Student: The target is the bacterial ribonuclease VapC: MSEVVLDASALLAVFNGEPGSDRVIEALPEAVISAVNLAEVATKLQERGMPDDRIRANIEALELTVIPLEMGLAIDTGLLRAATRSAGLSLGDRACLALAGSLGATAVTTDRAWQDLDIGIAIELAR

The starting binder is a nanobody: DVQLVESGGGLVQPGGSLRLSCAASESSFSSGWMAWYRQGPGEQRELVAVILSGGFTFYADSVKGRFTISRDNAKNMVYLLMSNLRPEDTAVYYCNRKGKLPWGQGTQVTVSS

Co-folded model of the target and the binder:
């Protein structure tokens, strides 16, 4: 079973009940996420009105493997800008991709813009 | 050693309702993630519904709007209220934490006219 790295949109699809949530839910027991993307998820849940203590409890309950953005990953995240510029990917999106590349894992996203990337990193669209 | 005991299954007509129960020991129930799975004849076990300790719930598309997962912390119980049942809901239902061993015996739900 190959390892998967979730971007923020994929994890948010679960909390929001969006298309692709079933695929992400299947992956959750073994999924990895960048700490950068987890911060984005927490922010979006707060913006949608979830109380802070519930956000913390729900995220902790997922028991995801969370990877900090250490120096090597931070540099790789920055260096992905050139190859991803045309797709308009955020810093957080590039952190997800850098992590997936470092682990030899598949990045799972709901953002169709990632499908056109030719960057040597496996990408799966959760729908 | 912790056990998960499912109950409440049975034979029901299409459109009917059942409430499944899952009794968990305190150590199993302290898991942040409790879920219901089901396995139909000749099929792989599939996730049906999840409830997180923070109160969030999510459901497989096939059961959204018909099933409700809940938990009772005082009794260490997890429930699945199934409404508007269909023949394709026929399966053995299991409760579990994050799909990890061990699995209980499950409870059979059969939807047939």
């Amino acid at each position: 079973m190959s390892e998967v790295v979730l971007d923020a949109s994929a994890l948010l699809a679960v909390f929001n009940g969006e298309p692709g949530s079933d695929r992400v839910i299947e992956a959750l027991p073994e999924a990895v996420i960048s700490a950068v993307n987890l911060a984005e998820v927490a922010t979006k849940l707060q913006e949608r009105g979830m109380p802070d203590d519930r956000i913390r409890a729900n995220i902790e309950a997922l028991e995801l493997t969370v990877i900090p953005l250490e120096m090597g990953l931070a540099i790789d995240t920055g260096l992905l800008r050139a190859a991803t510029r045309s797709a308009g990917l955020s810093l957080g999106d590039r952190a997800c991709l850098a992590l997936a590349g470092s682990l030899g894992a598949t990045a799972v996203t709901t953002d169709r813009a990632w499908q056109d990337l030719d960057i040597g990193i496996a990408i799966e669209l959760a729908r | 050693d912790v056990q998960l005991v499912e109950s409440g299954g049975g034979l029901v007509q299409p459109g009917g309702s059942l409430r499944l129960s899952c009794a968990a020991s305190e150590s199993s129930f302290s898991s942040g993630w409790m879920a219901w799975y089901r396995q139909g004849p000749g099929e792989q076990r599939e996730l049906v519904a999840v409830i997180l300790s923070g109160g969030f719930t999510f459901y497989a598309d096939s059961v959204k709007g018909r099933f409700t997962i809940s938990r009772d912390n005082a009794k260490n119980m997890v429930y699945l209220l199934m409404s508007n049942l269909r023949p394709e809901d026929t399966a053995v239902y299991y409760c579990n934490r994050k799909g990890k061993l061990p699995w209980g015996q499950g409870t059979q739900v059969t939807v047939s006219s």

Where do they meet?

Tutor: On a mostly helical patch of the target, where Val14, Phe15, Ile25, Leu28, Pro29 and Leu62 offer hydrophobic surface among polar residues such as Ser21, Asn58 and Glu63. Numbering is sequential along each chain, with no antibody scheme. All structures and binding effects here are computed rather than measured, and may be mistaken.

Student: Binder Phe56, in CDR2, rests against target Val14 and Phe15, and its backbone hydrogen-bonds to Asn58. Does p.Phe56Val gain or lose affinity?

Tutor: It loses predicted affinity. Valine keeps the backbone bond and touches target Phe15 and Asn58, but is probably too short to reach Val14.

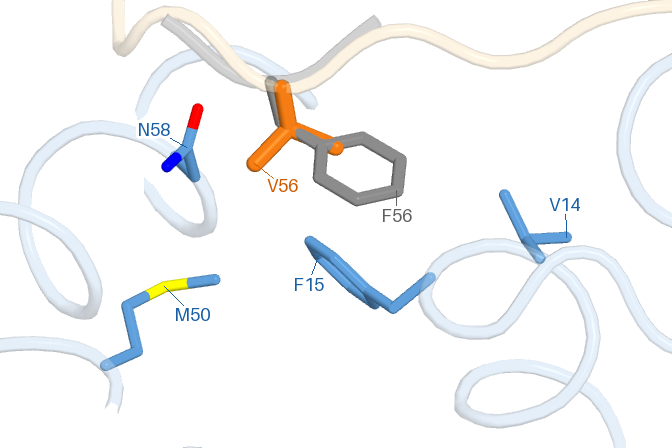
The edit p.Phe56Val, with the old side chain gray, the new one orange, and target Val14, Phe15 and Asn58 blue. Only one of the repeated predictions is pictured each time, with dashes for its possible hydrogen bonds; the text counts only contacts that most of the models share.

Student: Binder Phe58 also touches target Val14, along with Ile25, while binder Lys100 grazes target Pro29. Quick check on p.Phe56Thr + p.Phe58Trp + p.Lys100Trp: gain, loss or wash?

Tutor: A predicted loss, with no reliable pose to inspect. Removing the Phe56 ring may contribute, as it seemed to with valine.

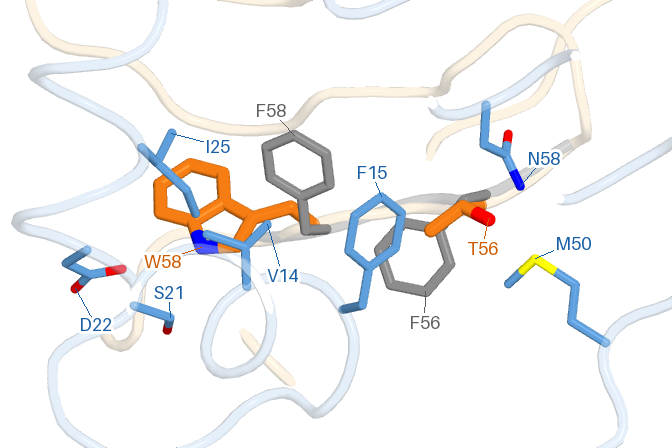
The edits p.Phe56Thr + p.Phe58Trp, overlaid on the earlier pose beside target Val14, Phe15 and Ile25.

Student: Would p.Phe58Trp alone strengthen the grip around target Val14 and Ile25?

Tutor: Overall predicted binding strengthens, and this becomes the working design. Trp58 leaves target Val14 but lies against Ser21, Asp22 and Ile25, hydrogen-bonding to Ser21. Its larger ring, with an NH donor, plausibly suits this partly polar spot. Binder Trp33 and Val50 also gain contact with target Ile25, and binder Asp61 no longer sits near the like charge of target Asp22.

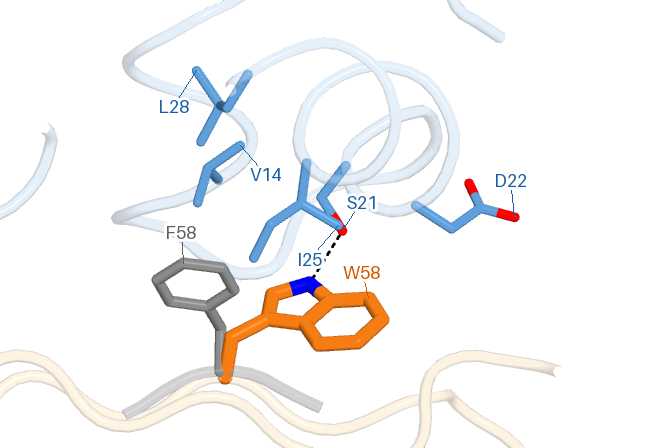
The edit p.Phe58Trp beside target Ser21, Asp22 and Ile25.

Student: Binder Ser30 has no steady contact, and the Gly54 backbone bonds to target Arg54 and Asn58. Binder Lys98 touches target Pro29, bonds to the Leu62 backbone and forms a salt bridge with Glu63. Is p.Ser30Gly + p.Gly54Asn + p.Lys98Ser tighter or looser than the working design?

Tutor: Far looser in the prediction, with no dependable pose. Serine cannot keep the salt bridge, but the other edits could matter as much.

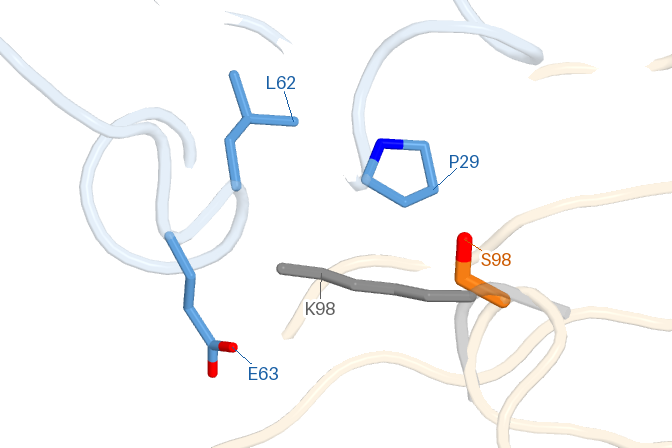
The edit p.Lys98Ser, overlaid on the earlier pose near target Pro29, Leu62 and Glu63.

Student: Binder Trp33, in CDR1, leans on target Ile25 and Pro29. What is the predicted effect of p.Trp33Met?

Tutor: Improvement, and the working design takes it. Met33 contacts target Leu28 instead, while binder Leu52 gains target Phe15. A slimmer, flexible side chain may let the hydrophobic surfaces settle together.

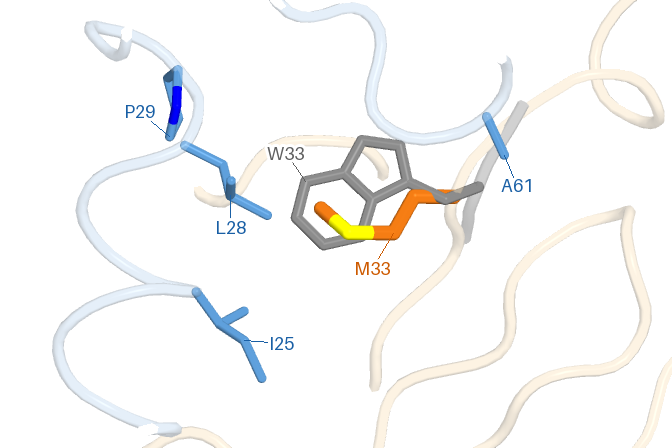
The edit p.Trp33Met beside target Ile25, Leu28 and Pro29.

Student: Binder Lys100, in CDR3, now rests on target Pro29. Is p.Lys100Arg neutral for binding?

Tutor: Yes, it is predicted to be about neutral, so lysine stays. Arginine makes the same contact, probably because both are long, positive side chains.

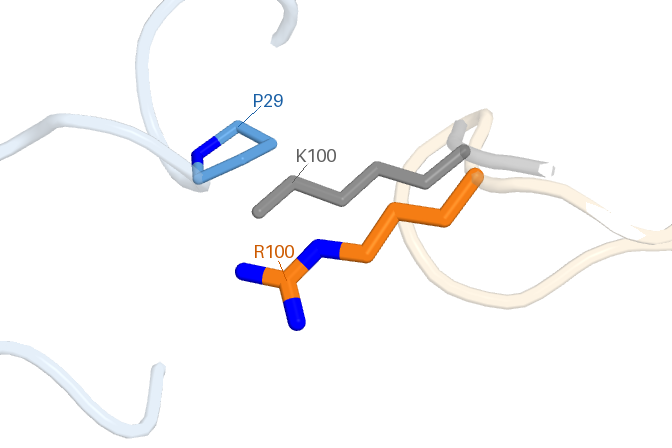
The edit p.Lys100Arg beside target Pro29.

Student: Binder Gly54 bonds to target Asn58, binder Trp58 meets target Ser21, Asp22 and Ile25, and binder Lys100 meets target Pro29. Does p.Gly54Ser + p.Trp58Phe + p.Lys100Arg gain or lose affinity?

Tutor: It loses a great deal of predicted affinity. Ser54 touches target Ala57 and bonds to Asn58, while binder Phe58 touches target Gly17, Ser21 and Ile25 without a hydrogen bond. Binder Leu52, Gly55 and Phe56 lose their respective links to target Phe15, Asn58 and Val14, suggesting that CDR2 sits less snugly.

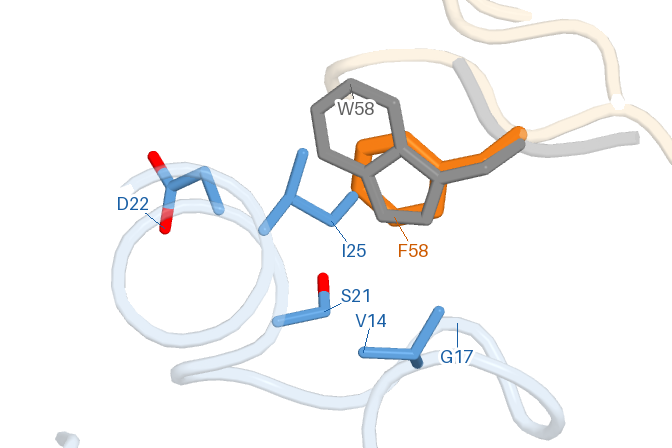
The edit p.Trp58Phe beside target Gly17, Ser21 and Ile25.

Student: Binder Phe56 still covers target Val14 and Phe15 in the working design. Is p.Phe56Tyr a gain, loss or wash?

Tutor: A large predicted loss, with no trustworthy pose. The added hydroxyl may be hard to accommodate against this hydrophobic patch.

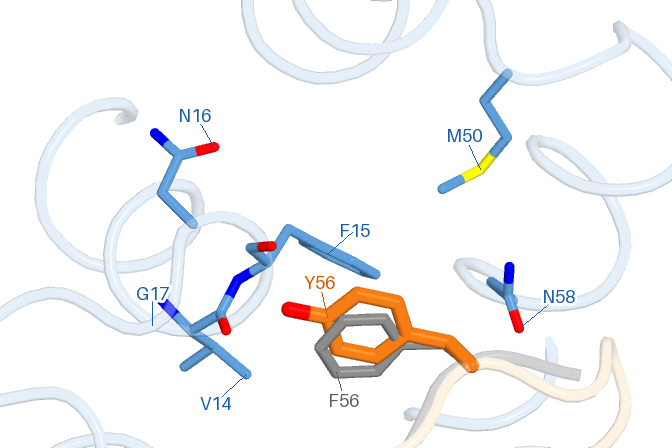
The edit p.Phe56Tyr, overlaid on the earlier pose near target Val14, Phe15 and Asn58.

Student: Binder Gly54 holds target Asn58 through its backbone. Would p.Gly54Glu strengthen the grip?

Tutor: No, the modelled grip is far weaker and the placement uncertain. This turn may lack room for a side chain, or need backbone angles that glycine adopts most easily.

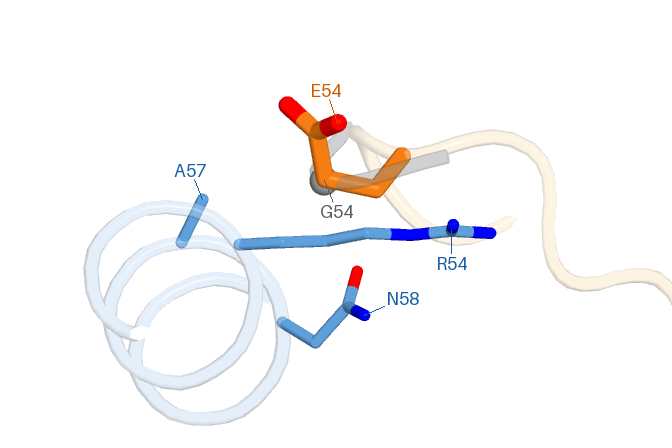
The edit p.Gly54Glu beside target Arg54, Ala57 and Asn58.

Student: Binder Gly32 only brushes target Ala61 and Glu63. Is p.Gly32Gln tighter or looser?

Tutor: Much looser, as computed. Gln32 brushes the same residues, and binder Ser53 even gains a hydrogen bond to the backbone of target Ala57. The contacts do not explain this result.

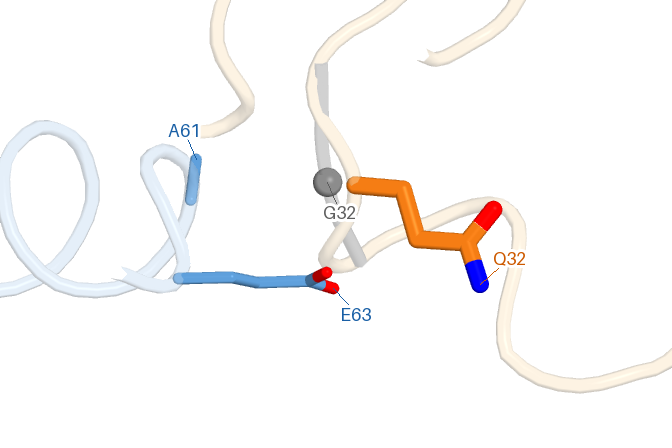
The edit p.Gly32Gln beside target Ala61 and Glu63.

Student: Back at the backbone bond to target Asn58, what verdict describes the prediction for p.Gly54Val?

Tutor: Decline, and a steep one, with no clear pose. Uncharged valine suffers as glutamate does, which points to size or backbone shape more than charge.

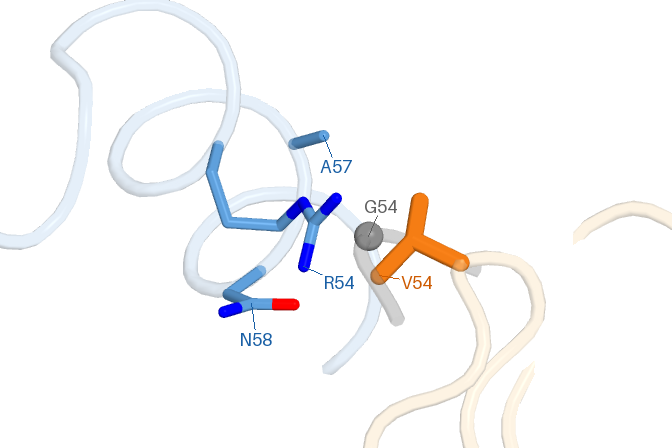
The edit p.Gly54Val beside target Arg54, Ala57 and Asn58.

Student: Binder Leu52 nestles among target Phe15, Asn58, Ala61 and Leu62. Is p.Leu52Phe neutral?

Tutor: No, it is predicted to be highly detrimental, and the binder cannot be placed reliably. A rigid ring probably overfills the space that leucine fits.

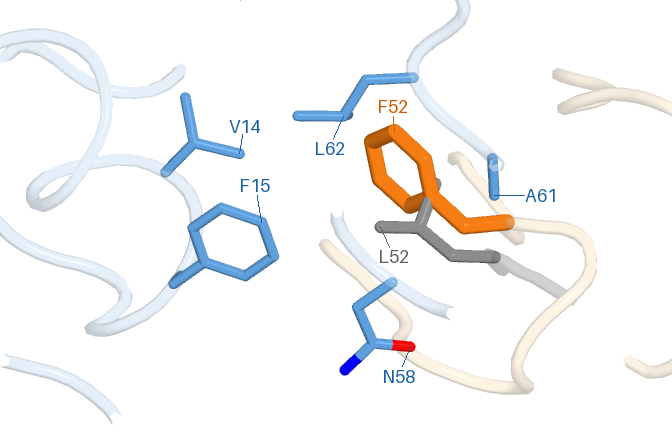
The edit p.Leu52Phe among target Phe15, Asn58, Ala61 and Leu62.

Student: Does p.Phe56Trp, enlarging the ring on target Val14 and Phe15, gain or lose affinity?

Tutor: Predicted affinity falls sharply. Trp56 keeps the bond to target Asn58, touches Phe15 and Met50, and adds a bond to the Phe15 backbone, but loses Val14. The new contacts apparently cannot replace phenylalanine's fit.

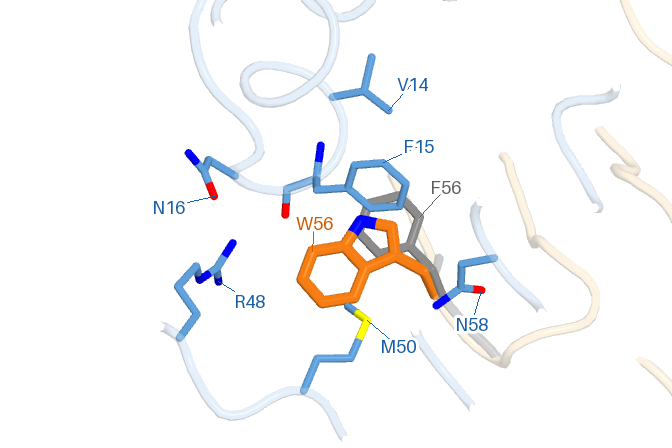
The edit p.Phe56Trp beside target Val14, Phe15, Met50 and Asn58.

Student: Binder Ser31 has no stable contact, Gly32 skims target Ala61 and Glu63, and binder Gly54 bonds to target Asn58. Quick check on p.Ser31Ala + p.Gly32Leu + p.Gly54Asp: gain, loss or wash?

Tutor: A heavy predicted loss, with the pose unresolved. Both glycines are sensitive to single edits, so either replacement could be responsible.

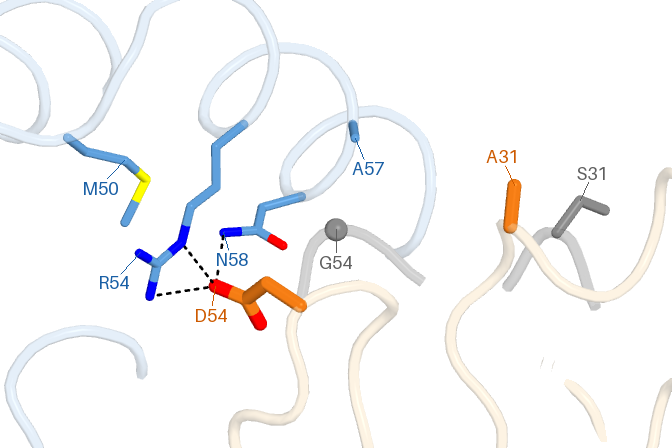
The edits p.Ser31Ala + p.Gly54Asp with target Arg54, Ala57 and Asn58.

Student: Binder Gly54 and Gly55 both make backbone bonds to target Asn58, while binder Ser31 lacks a steady partner. Would p.Ser31Asn + p.Gly54Arg + p.Gly55Leu strengthen the grip?

Tutor: No, binding is expected to weaken greatly, and no convincing pose emerges. Replacing Gly54 is again a plausible cause, though this design does not isolate it.

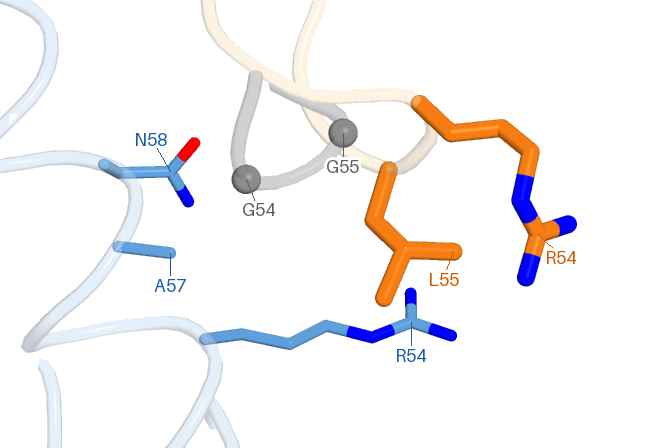
The edits p.Gly54Arg + p.Gly55Leu, overlaid on the earlier pose near target Arg54, Ala57 and Asn58.

Student: Binder Lys98 pairs with target Glu63, binder Lys100 rests on target Pro29, and binder Leu101 has no lasting contact. Is p.Lys98Arg + p.Lys100Arg + p.Leu101Pro tighter or looser?

Tutor: Tighter in the prediction, so all three enter the working design. Arg98 keeps the salt bridge and bonds to the backbones of target Leu28 and Leu62. Binder Arg100 bonds to the backbone of target Glu26 and forms a salt bridge with Glu30. Both touch target Pro29. Arginine offers more hydrogen-bond donors, and Pro101, still without steady contact, may stiffen the loop. Since p.Lys100Arg alone looks neutral, the gain seems to need at least one of the other edits.

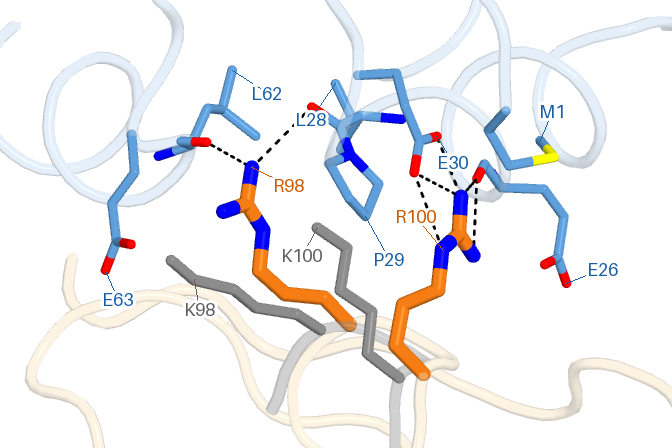
The edits p.Lys98Arg + p.Lys100Arg beside target Glu26, Leu28, Pro29, Glu30, Leu62 and Glu63.

Student: Binder Gly55 bonds through its backbone to target Asn58. What is the predicted effect of p.Gly55Asp?

Tutor: None to speak of, so glycine stays. Asp55 trades that bond for a salt bridge with target Arg54, and binder Ser53 bonds to the backbone of target Ala57. The gains and the loss may cancel.

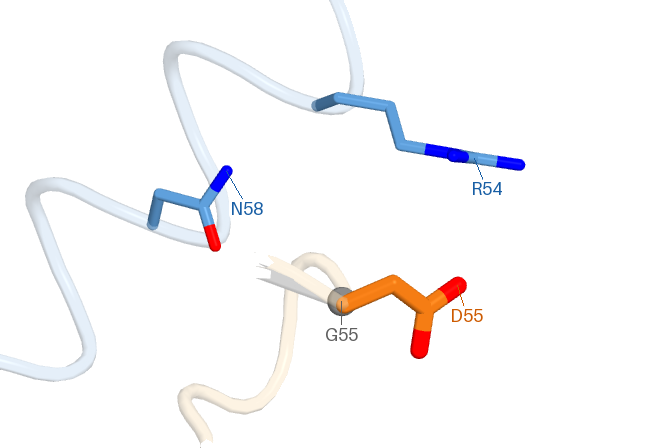
The edit p.Gly55Asp beside target Arg54 and Asn58.

Student: Which design is best overall?

Tutor: The one carrying p.Trp33Met + p.Phe58Trp + p.Lys98Arg + p.Lys100Arg + p.Leu101Pro. It is predicted to bind far better than the start, with a confidently modelled interface: DVQLVESGGGLVQPGGSLRLSCAASESSFSSGMMAWYRQGPGEQRELVAVILSGGFTWYADSVKGRFTISRDNAKNMVYLLMSNLRPEDTAVYYCNRRGRPPWGQGTQVTVSS

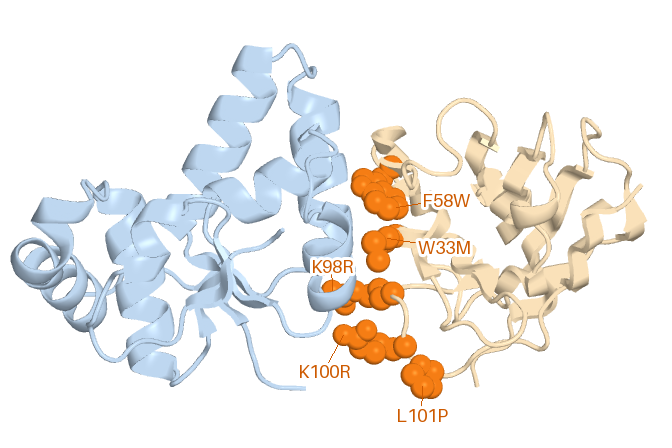
The whole final complex, with the target pale blue, the binder pale orange, and side chains that differ from the start as orange spheres.

Student: What does this target want from a binder?

Tutor: The predictions favor a closely fitted CDR2: Leu52 against target Phe15 and Leu62, binder Phe56 on target Val14 and Phe15, and the backbone of binder residues 54 to 56 bonding to target Asn58. Nearby, they favor tryptophan at binder position 58, covering target Ile25 while bonding to Ser21, and flexible methionine at binder position 33 against target Leu28. In CDR3, they favor Arg98 and Arg100 together with Pro101. These arginines engage the target's backbone and its acidic Glu63 and Glu30, with binder Arg97 also pairing with Glu63.

They disfavor replacing binder Gly54, enlarging Gly32, putting phenylalanine at position 52, or exchanging Phe56 for something smaller, larger or more polar. An extra hydrogen bond or salt bridge does not by itself ensure better predicted binding.